Minibinder substitutions against a Pseudomonas DUF4411 family protein

The binder covered a largely helical surface of the target, a DUF4411 family protein from Pseudomonas, where hydrophobic side chains lay between acidic and basic ones. All structures and binding outcomes here were computed, and none was measured.

Target sequence: MIYAWDNYPKEQFPKLWNWVSNQIFLGTISMPLVAFDETTAKTPECGKWLKDEDISILHPDTAILRCAARLKALLEIDGNRYGAGVGENDLIIIATAEIKGLPLVSNESPQLTLPKSLSKYKIPAVCGYKKPPTIVIDFVSFIKQSKATF

Starting binder, 91 residues: GGFLAPPPPASAREAREERQEENRYRGTGGIARYLLDQILDFRAEVAADEDADDDEEAENREVLGMLIRLYRRFVRRFLADLAASSSSSSQ

In silico complex, binder last:
């Protein structure tokens, strides 16, 4: 959500953000708790807007955290030895998408050549490597799939 | 992804009501309480499972660690929010 907020300012794209507001109202868009916390910390105005719009916040439960722990083990990340790839928040985000059965919208760049170390896999690589795979698309692709025009 | 056609009005209202019940742990204090409840429930679940093998025990340690780190994070957020709302001069 930070990518969209920074690259498509509300003052210049009011119809886009009205559409996003409607998706939030209809429950089409939901946000893992740790993603919302990161958004609020890095871009407080975006976090406030999302809170005011009453976006669905997906709290991690033990099922989600067991999934995140299994992903951590799958990527061979031992204890706190996170590599240059996904961090703990990213694992919880991916696990939330898996447990809820929802596609993930992320603007992290795909890795054109996968690194040798699994701990260097970023979100798109992890989503493709895991079983079952998690669908991951970027914000522009999400808009295109919706067929919305502004 | 994409957008699905809205369900019948009763179903749409029910989906929105379910979402709001999930959001009742709003605010950093409510989230911290939620995470504390998850920690206590998880410890009870693990204590009841006497047949856990080594892999399950390792997974349980990871889950508890994640819960505790999330809990500490949202307690810190809550305390920071309280400080900001009470006075700027206490910074």
């Amino acid at each position: 959500m930070i990518y969209a907020w920074d690259n498509y300012p509300k003052e210049q794209f009011p119809k886009l953000w009205n559409w996003v507001s409607n998706q939030i109202f209809l429950g089409t868009i939901s946000m893992p708790l740790v993603a919302f916390d990161e958004t609020t910390a890095k871009t407080p105005e975006c976090g406030k807007w999302l809170k005011d719009e009453d976006i669905s916040i997906l709290h991690p439960d033990t099922a989600i955290l067991r999934c995140a722990a299994r992903l951590k083990a799958l990527l061979e990340i031992d204890g706190n030895r996170y590599g240059a790839g996904v961090g703990e928040n990213d694992l919880i985000i991916i696990a939330t998408a898996e447990i809820k059965g929802l596609p993930l919208v992320s603007n992290e760049s795909p890795q054109l050549t996968l690194p040798k170390s699994l701990s260097k896999y970023k979100i798109p690589a992890v989503c493709g490597y895991k079983k079952p795979p998690t669908i991951v698309i970027d914000f522009v692709s999400f808009i295109k799939q919706s067929k919305a025009t502004f | 992804g994409g957008f699905l056609a809205p369900p019948p009005p009763a179903s749409a209202r029910e989906a929105r009501e379910e979402r709001q019940e999930e959001n009742r742990y709003r605010g950093t204090g409510g989230i911290a309480r939620y995470l504390l409840d998850q920690i206590l429930d998880f410890r009870a679940e693990v204590a009841a499972d006497e047949d856990a093998d080594d892999d399950e025990e390792a997974e349980n340690r990871e889950v508890l660690g994640m819960l505790i780190r999330l809990y500490r994070r949202f307690v810190r957020r809550f305390l920071a929010d309280l400080a900001a709302s009470s006075s700027s001069s206490s910074q």

Each round made two substitutions in the parent sequence, the best design up to then, and was compared with it. Residues belong to the binder unless marked as the target's.

Round 1 tested Glu22→Ile/Leu70→Met. Glu22 had grazed target Ser56, Leu58 and His59, and Leu70 had grazed target Val34, Pro60 and Ile92. The bottom line was that predicted binding was essentially unaffected, and the parent stayed. Ile22 remained peripheral, while Met70 packed against those three hydrophobic residues and target Leu65. Arg73 lost its hydrogen bond to target Asn89, perhaps offsetting the closer packing.

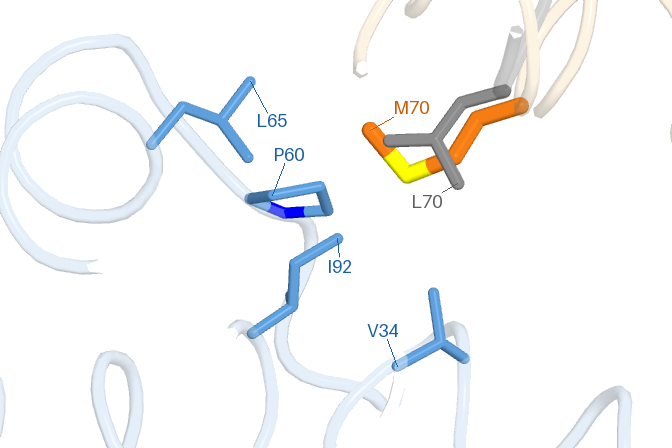
Leu70→Met beside target Val34, Pro60, Leu65 and Ile92, with the old side chain gray, the new one orange and target residues blue. Each close-up shows one of several predicted models, with close polar atoms joined by dashes; the text follows the consensus of the predictions, so the two can differ.

Round 2 tested Gly1→Ser/Ile31→Ala. Gly1 had no steady contact, and Ile31 had rested on target Leu33. With both in place, the modelled binder plausibly bound better, and it became the parent. Ser1 made a backbone-to-backbone hydrogen bond with target Met1, Ala31 still reached Leu33, and Tyr34 gained a hydrogen bond to the backbone of target Asp61. The added bonds may have helped, but neither substitution was tested alone.

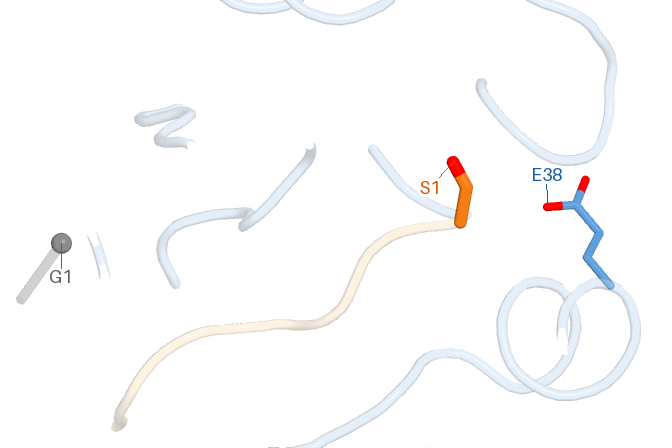
Gly1→Ser near target Glu38, with the old binder laid onto the new pose.

Round 3 tested Glu17→Asp/Met66→Ile. Glu17 had no lasting contact, whereas Met66 had lain against target Leu65, Ala68, Ala69 and Glu88. Carrying the pair, the binder was predicted to bind like the parent, which was retained. Asp17 also stayed clear of the target. The shorter Ile66 kept only Leu65 and Glu88, suggesting that reaching the alanines mattered little.

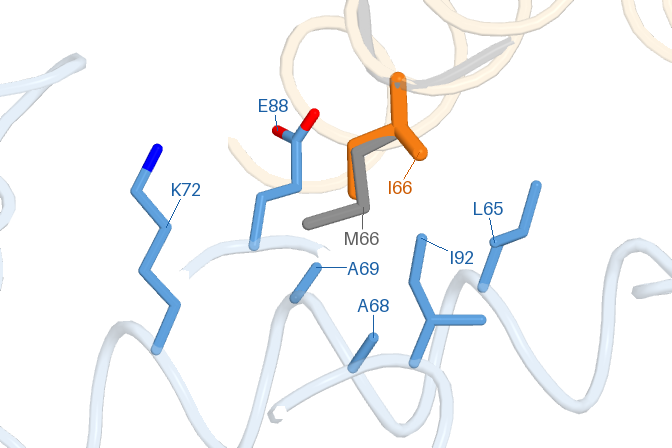
Met66→Ile among target Leu65, Ala68, Ala69 and Glu88.

Round 4 tested Arg16→Thr/Asn60→Ser. Arg16 had leaned on target Phe25, and Asn60 had hydrogen-bonded to target Arg66. The pair was computed to be favorable for binding and was carried forward. Thr16 had no steady contact and Ser60 only brushed Arg66, so the contacts did not explain the gain.

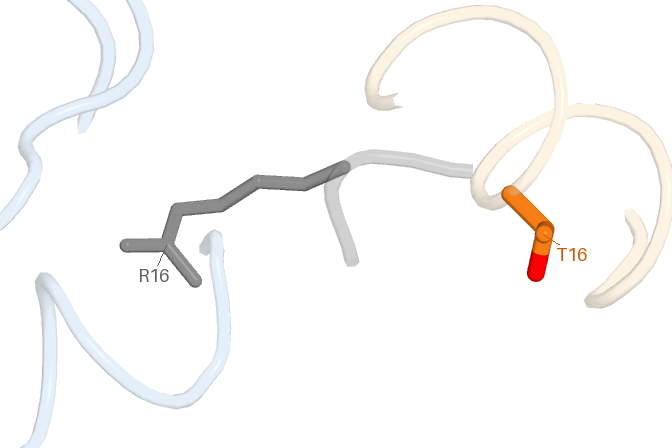
Arg16→Thr, with the old binder laid onto the new pose and no target residue close enough to draw.

Round 5 tested Gly2→Ala/Ala5→Leu in the N-terminal loop, which by now lay along the target. Gly2 had skimmed target residues including Leu104 and Val105. Ala5 had touched target Pro103 and Phe142, with a backbone hydrogen bond to Pro103. When the pair was introduced, predicted binding held steady, and the parent was kept. Ala2 made only light contact. Leu5 traded packing on Pro103 for Val105 but preserved the backbone bond, which may have mattered more than side-chain size.

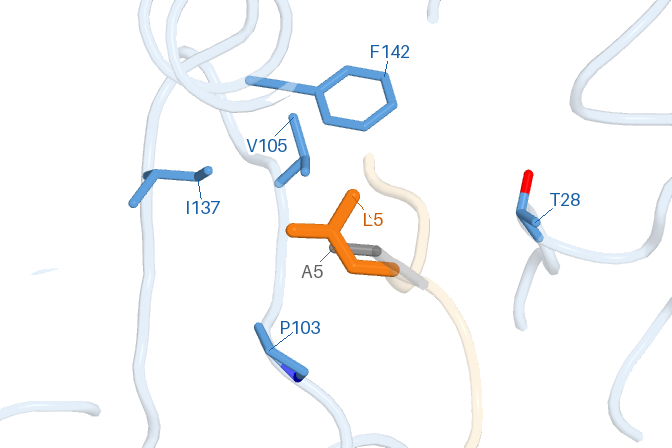
Ala5→Leu beside target Pro103, Val105 and Phe142.

Round 6 tested Ala5→Leu/Pro6→Asn. Ala5 had sat on target Pro103 and Phe142, and Pro6 on target Thr28 and Phe142. With these in place, modelled binding stayed level, leaving the parent unchanged. Leu5 behaved as before. Asn6, which has the backbone NH that proline lacks, bonded to the backbone of Thr28 and also to target Ser30, possibly compensating for the lost packing.

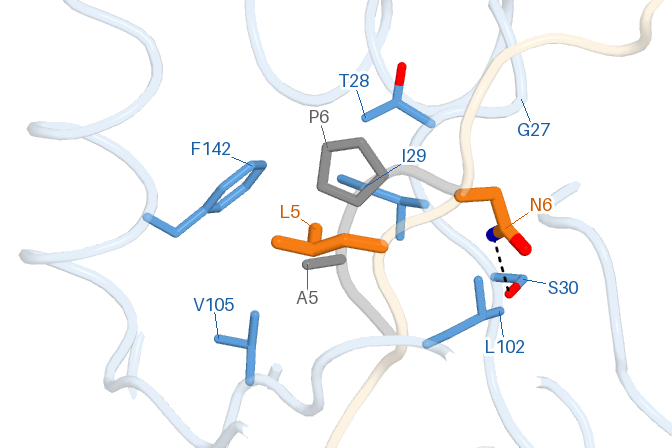
Ala5→Leu/Pro6→Asn near target Thr28, Ser30, Val105 and Phe142.

Round 7 tested Phe3→Ala/Glu22→Leu. Phe3 had nestled among target Met1, Ile29, Val105, Phe139 and Phe142, bonding backbone to backbone with Val105. Glu22 had grazed target Ser56, Ile57 and Leu58. The net result was far poorer predicted binding, and the pair was dropped. Neither new residue held a steady contact. Since position 22 tolerated other replacements, the likelier cause was removing the aromatic ring from its hydrophobic cluster.

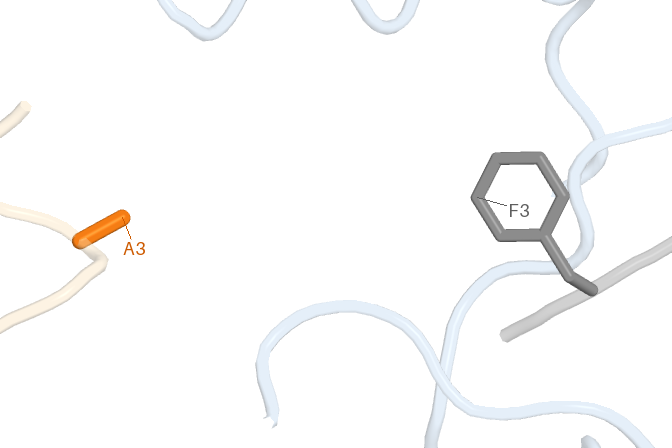
Phe3→Ala, with the old binder laid onto the new pose and no target residue near enough to show.

Round 8 tested Leu4→Tyr/Tyr25→Trp. Leu4 had packed against target Leu58, Ala97, Leu102 and Leu104, with a backbone bond to target Ser30. Tyr25 had rested on target His59 and bonded to it through its own backbone. So altered, the modelled binder plausibly bound much worse, and the parent stood. Tyr4 kept the old contacts and added target Pro32, Ile93 and Thr96, but the pose shifted, Trp25 only brushed His59, and Tyr34 lost its bond to target Asp61. Either larger ring could have displaced the binder.

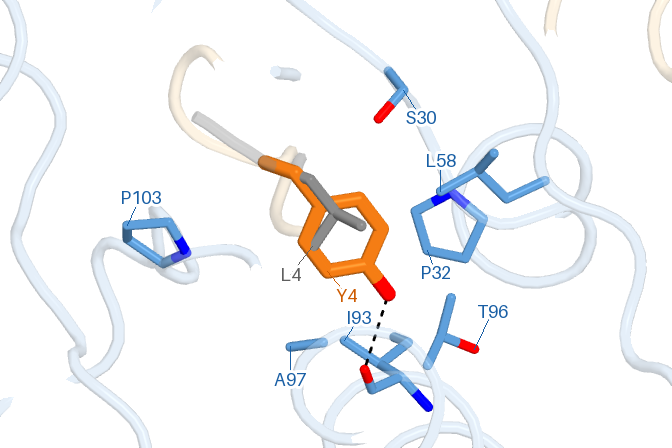
Leu4→Tyr among target Ser30, Pro32, Leu58, Ile93, Thr96 and Ala97.

Round 9 tested Pro6→Asn/Glu22→Asp. Pro6 had lain on target Thr28 and Phe142, and Glu22 at the fringe near target Ser56. Carrying both, the binder was expected to bind like the parent, which remained. Asp22 lost contact. Asn6 hydrogen-bonded to target Gly27, Thr28 and Ser30 and packed on Thr28 and target Leu102, again apparently an even trade for proline.

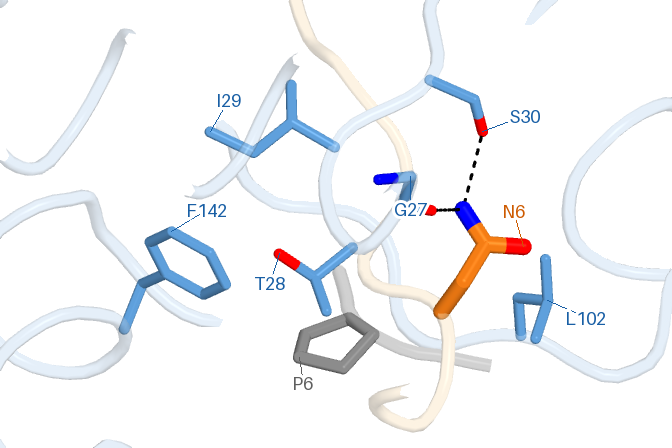
Pro6→Asn beside target Gly27, Thr28, Ser30 and Leu102.

Round 10 tested Gly2→Ala/Glu22→Asp. Both old residues had made only glancing contact, Gly2 around target Leu104 and Glu22 around target Ser56. The pair was predicted to be neutral for binding and was not adopted. Ala2 settled on Leu104 and Asp22 stayed off the target, suggesting that neither position contributed much.

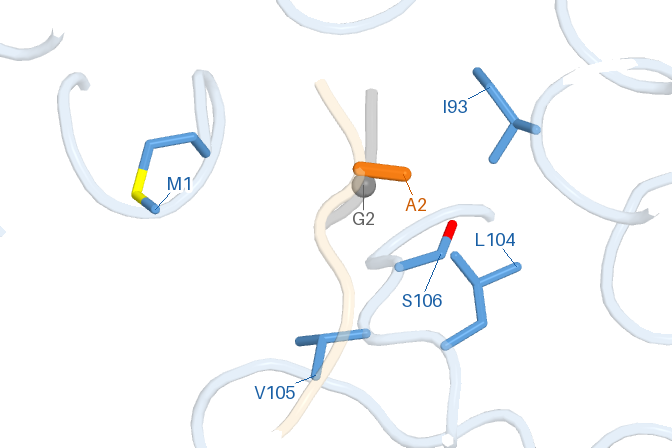
Gly2→Ala near target Met1, Ile93, Leu104 and Val105.

Round 11 tested Glu22→Asp/Arg77→His. Glu22 had skimmed the target near Ser56, while Arg77 had packed and formed a salt bridge with target Asp37. When these entered the parent, computed binding held steady, and they were not kept. Asp22 again made no steady contact. His77 hydrogen-bonded to Asp37, which may have sufficed because Arg73 also paired with that carboxylate.

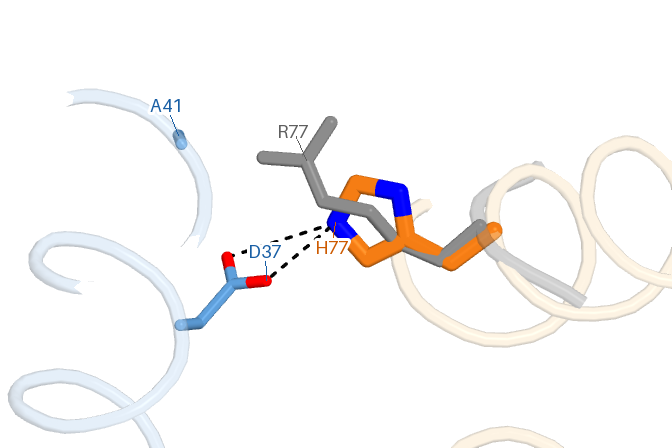
Arg77→His beside target Asp37 and Ala41.

Round 12 tested Glu18→Arg/Leu35→Phe. Glu18 had lightly touched target Lys100, and Leu35 target Pro60. With the pair in place, predicted binding stayed level, and the parent carried on. Arg18 grazed target Gly27 and Ser56. Phe35 packed on target Leu33 and Pro60, but Met66 lost contact with target Glu88. This hydrophobic spot seemed to accept a ring without rewarding it.

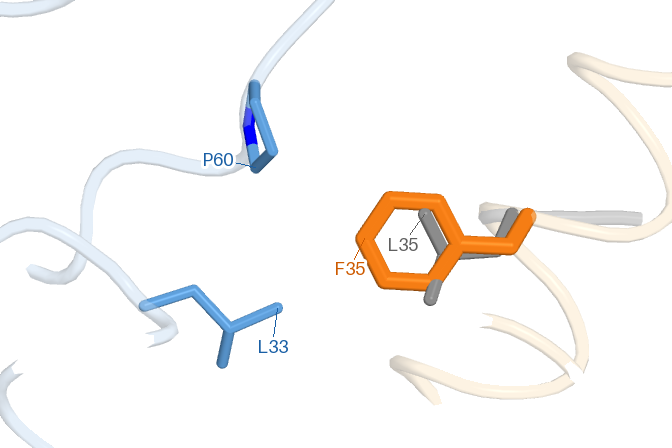
Leu35→Phe against target Leu33 and Pro60.

Round 13 tested Pro6→Leu/Leu35→Arg. Pro6 had contacted target Thr28 and Phe142, and Leu35 had brushed target Pro60. The upshot was much poorer predicted binding, so the parent was retained. Leu6 lay on target Ile29, Val105 and Phe142 and took up a backbone bond to target Pro103, suggesting that the loop had slipped. Arg35 hydrogen-bonded to target His59, while Tyr25 lost its bond to His59, Tyr34 its bond to Pro60, and Ala31 its contact with target Leu33. Either the rearranged loop or the charge beside a hydrophobic patch could have been responsible.

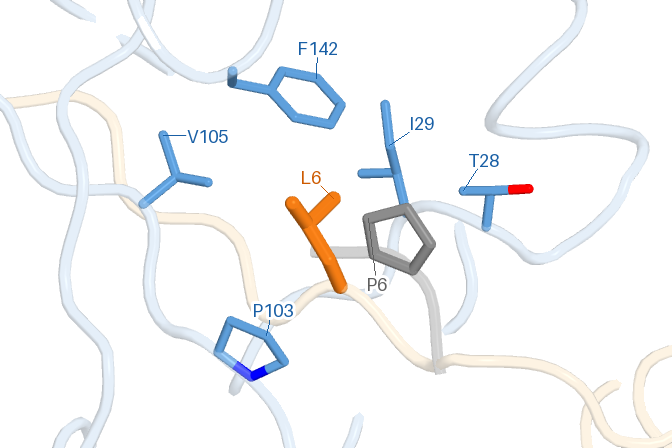
Pro6→Leu among target Thr28, Ile29, Pro103, Val105 and Phe142.

Round 14 tested Arg26→His/Leu70→Trp. Arg26 had formed a salt bridge with target Asp54, and Leu70 now rested on target Ile92. With both changed, the modelled binder plausibly bound far worse, and the pair was discarded. The complex could not be placed reliably, so no new contacts could be read. Loss of the salt bridge or crowding by tryptophan were both possible causes.

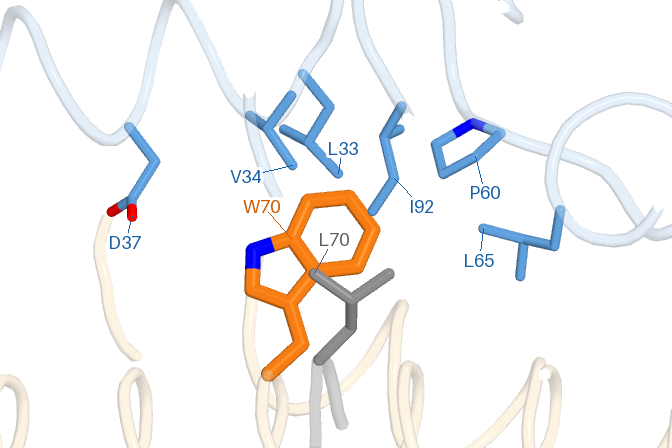
Leu70→Trp with target Leu33, Val34, Asp37, Pro60, Leu65 and Ile92.

Round 15 tested Arg19→Ile/Leu70→Ile. Arg19 had skimmed target Ile24, Phe25 and Gly27, and Leu70 had packed on target Ile92. Carrying these, the binder was predicted to bind far worse than the parent, which stayed. Ile19 grazed target Ser56, and Ile70 met target Val34 instead of Ile92. Branching next to the backbone may have fitted this helical site less well than leucine or methionine, although a role for Ile19 could not be excluded.

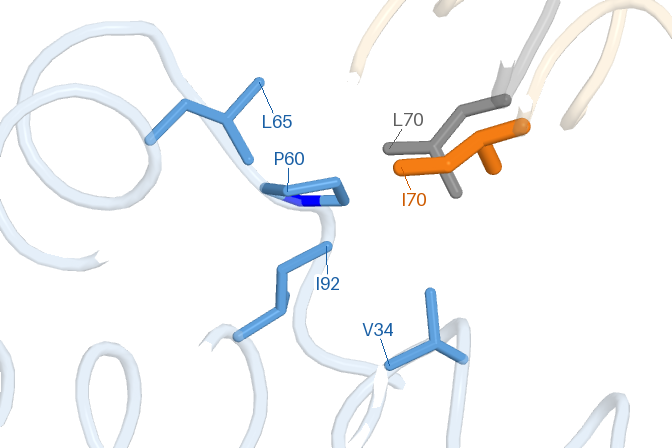
Leu70→Ile near target Val34, Pro60, Leu65 and Ile92.

The best design overall came from round 4 and carried Gly1→Ser/Arg16→Thr/Ile31→Ala/Asn60→Ser. It was predicted to bind far better than the start, with a confidently modelled interface.

Final binder: SGFLAPPPPASAREATEERQEENRYRGTGGAARYLLDQILDFRAEVAADEDADDDEEAESREVLGMLIRLYRRFVRRFLADLAASSSSSSQ

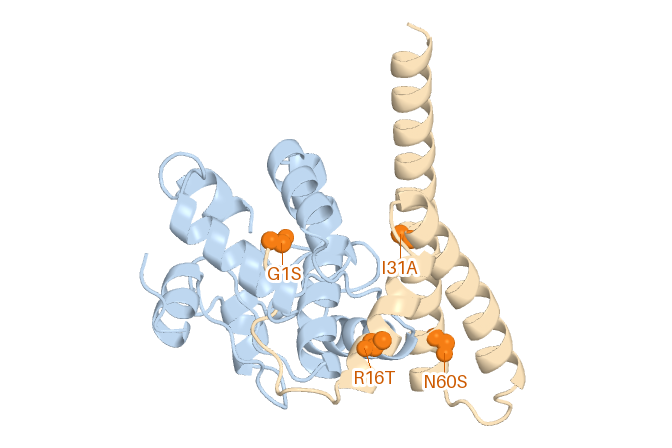
The final complex, with the target pale blue, the binder pale orange and side chains that differ from the start as orange spheres.

The predictions favored an N-terminal loop held by backbone hydrogen bonds, with an aromatic Phe3 in the cluster around target Val105, Phe139 and Phe142, and Leu4 against target Leu58, Ala97, Leu102 and Leu104. They also favored keeping Tyr25 and Tyr34 on target His59 to Asp61, a hydrophobic residue at 35, and leucine or methionine at 70 near target Ile92.

Other contacts in the final model went unvaried. Phe42, Val63, Leu67 and Phe74 supplied packing, acidic Glu45, Glu59 and Glu62 met target Arg66, Arg70 and Lys72, and basic Arg69 and Arg73 met target Glu88 and Asp37. Positions 2, 5, 17, 18, 22, 66 and 77 tolerated change, and 6 accepted asparagine.

The predictions argued most clearly against shrinking Phe3. With less certainty, because each came paired, they disfavored larger rings at 4 and 25, leucine at 6, isoleucine at 19, histidine at 26, arginine at 35, and tryptophan or isoleucine at 70.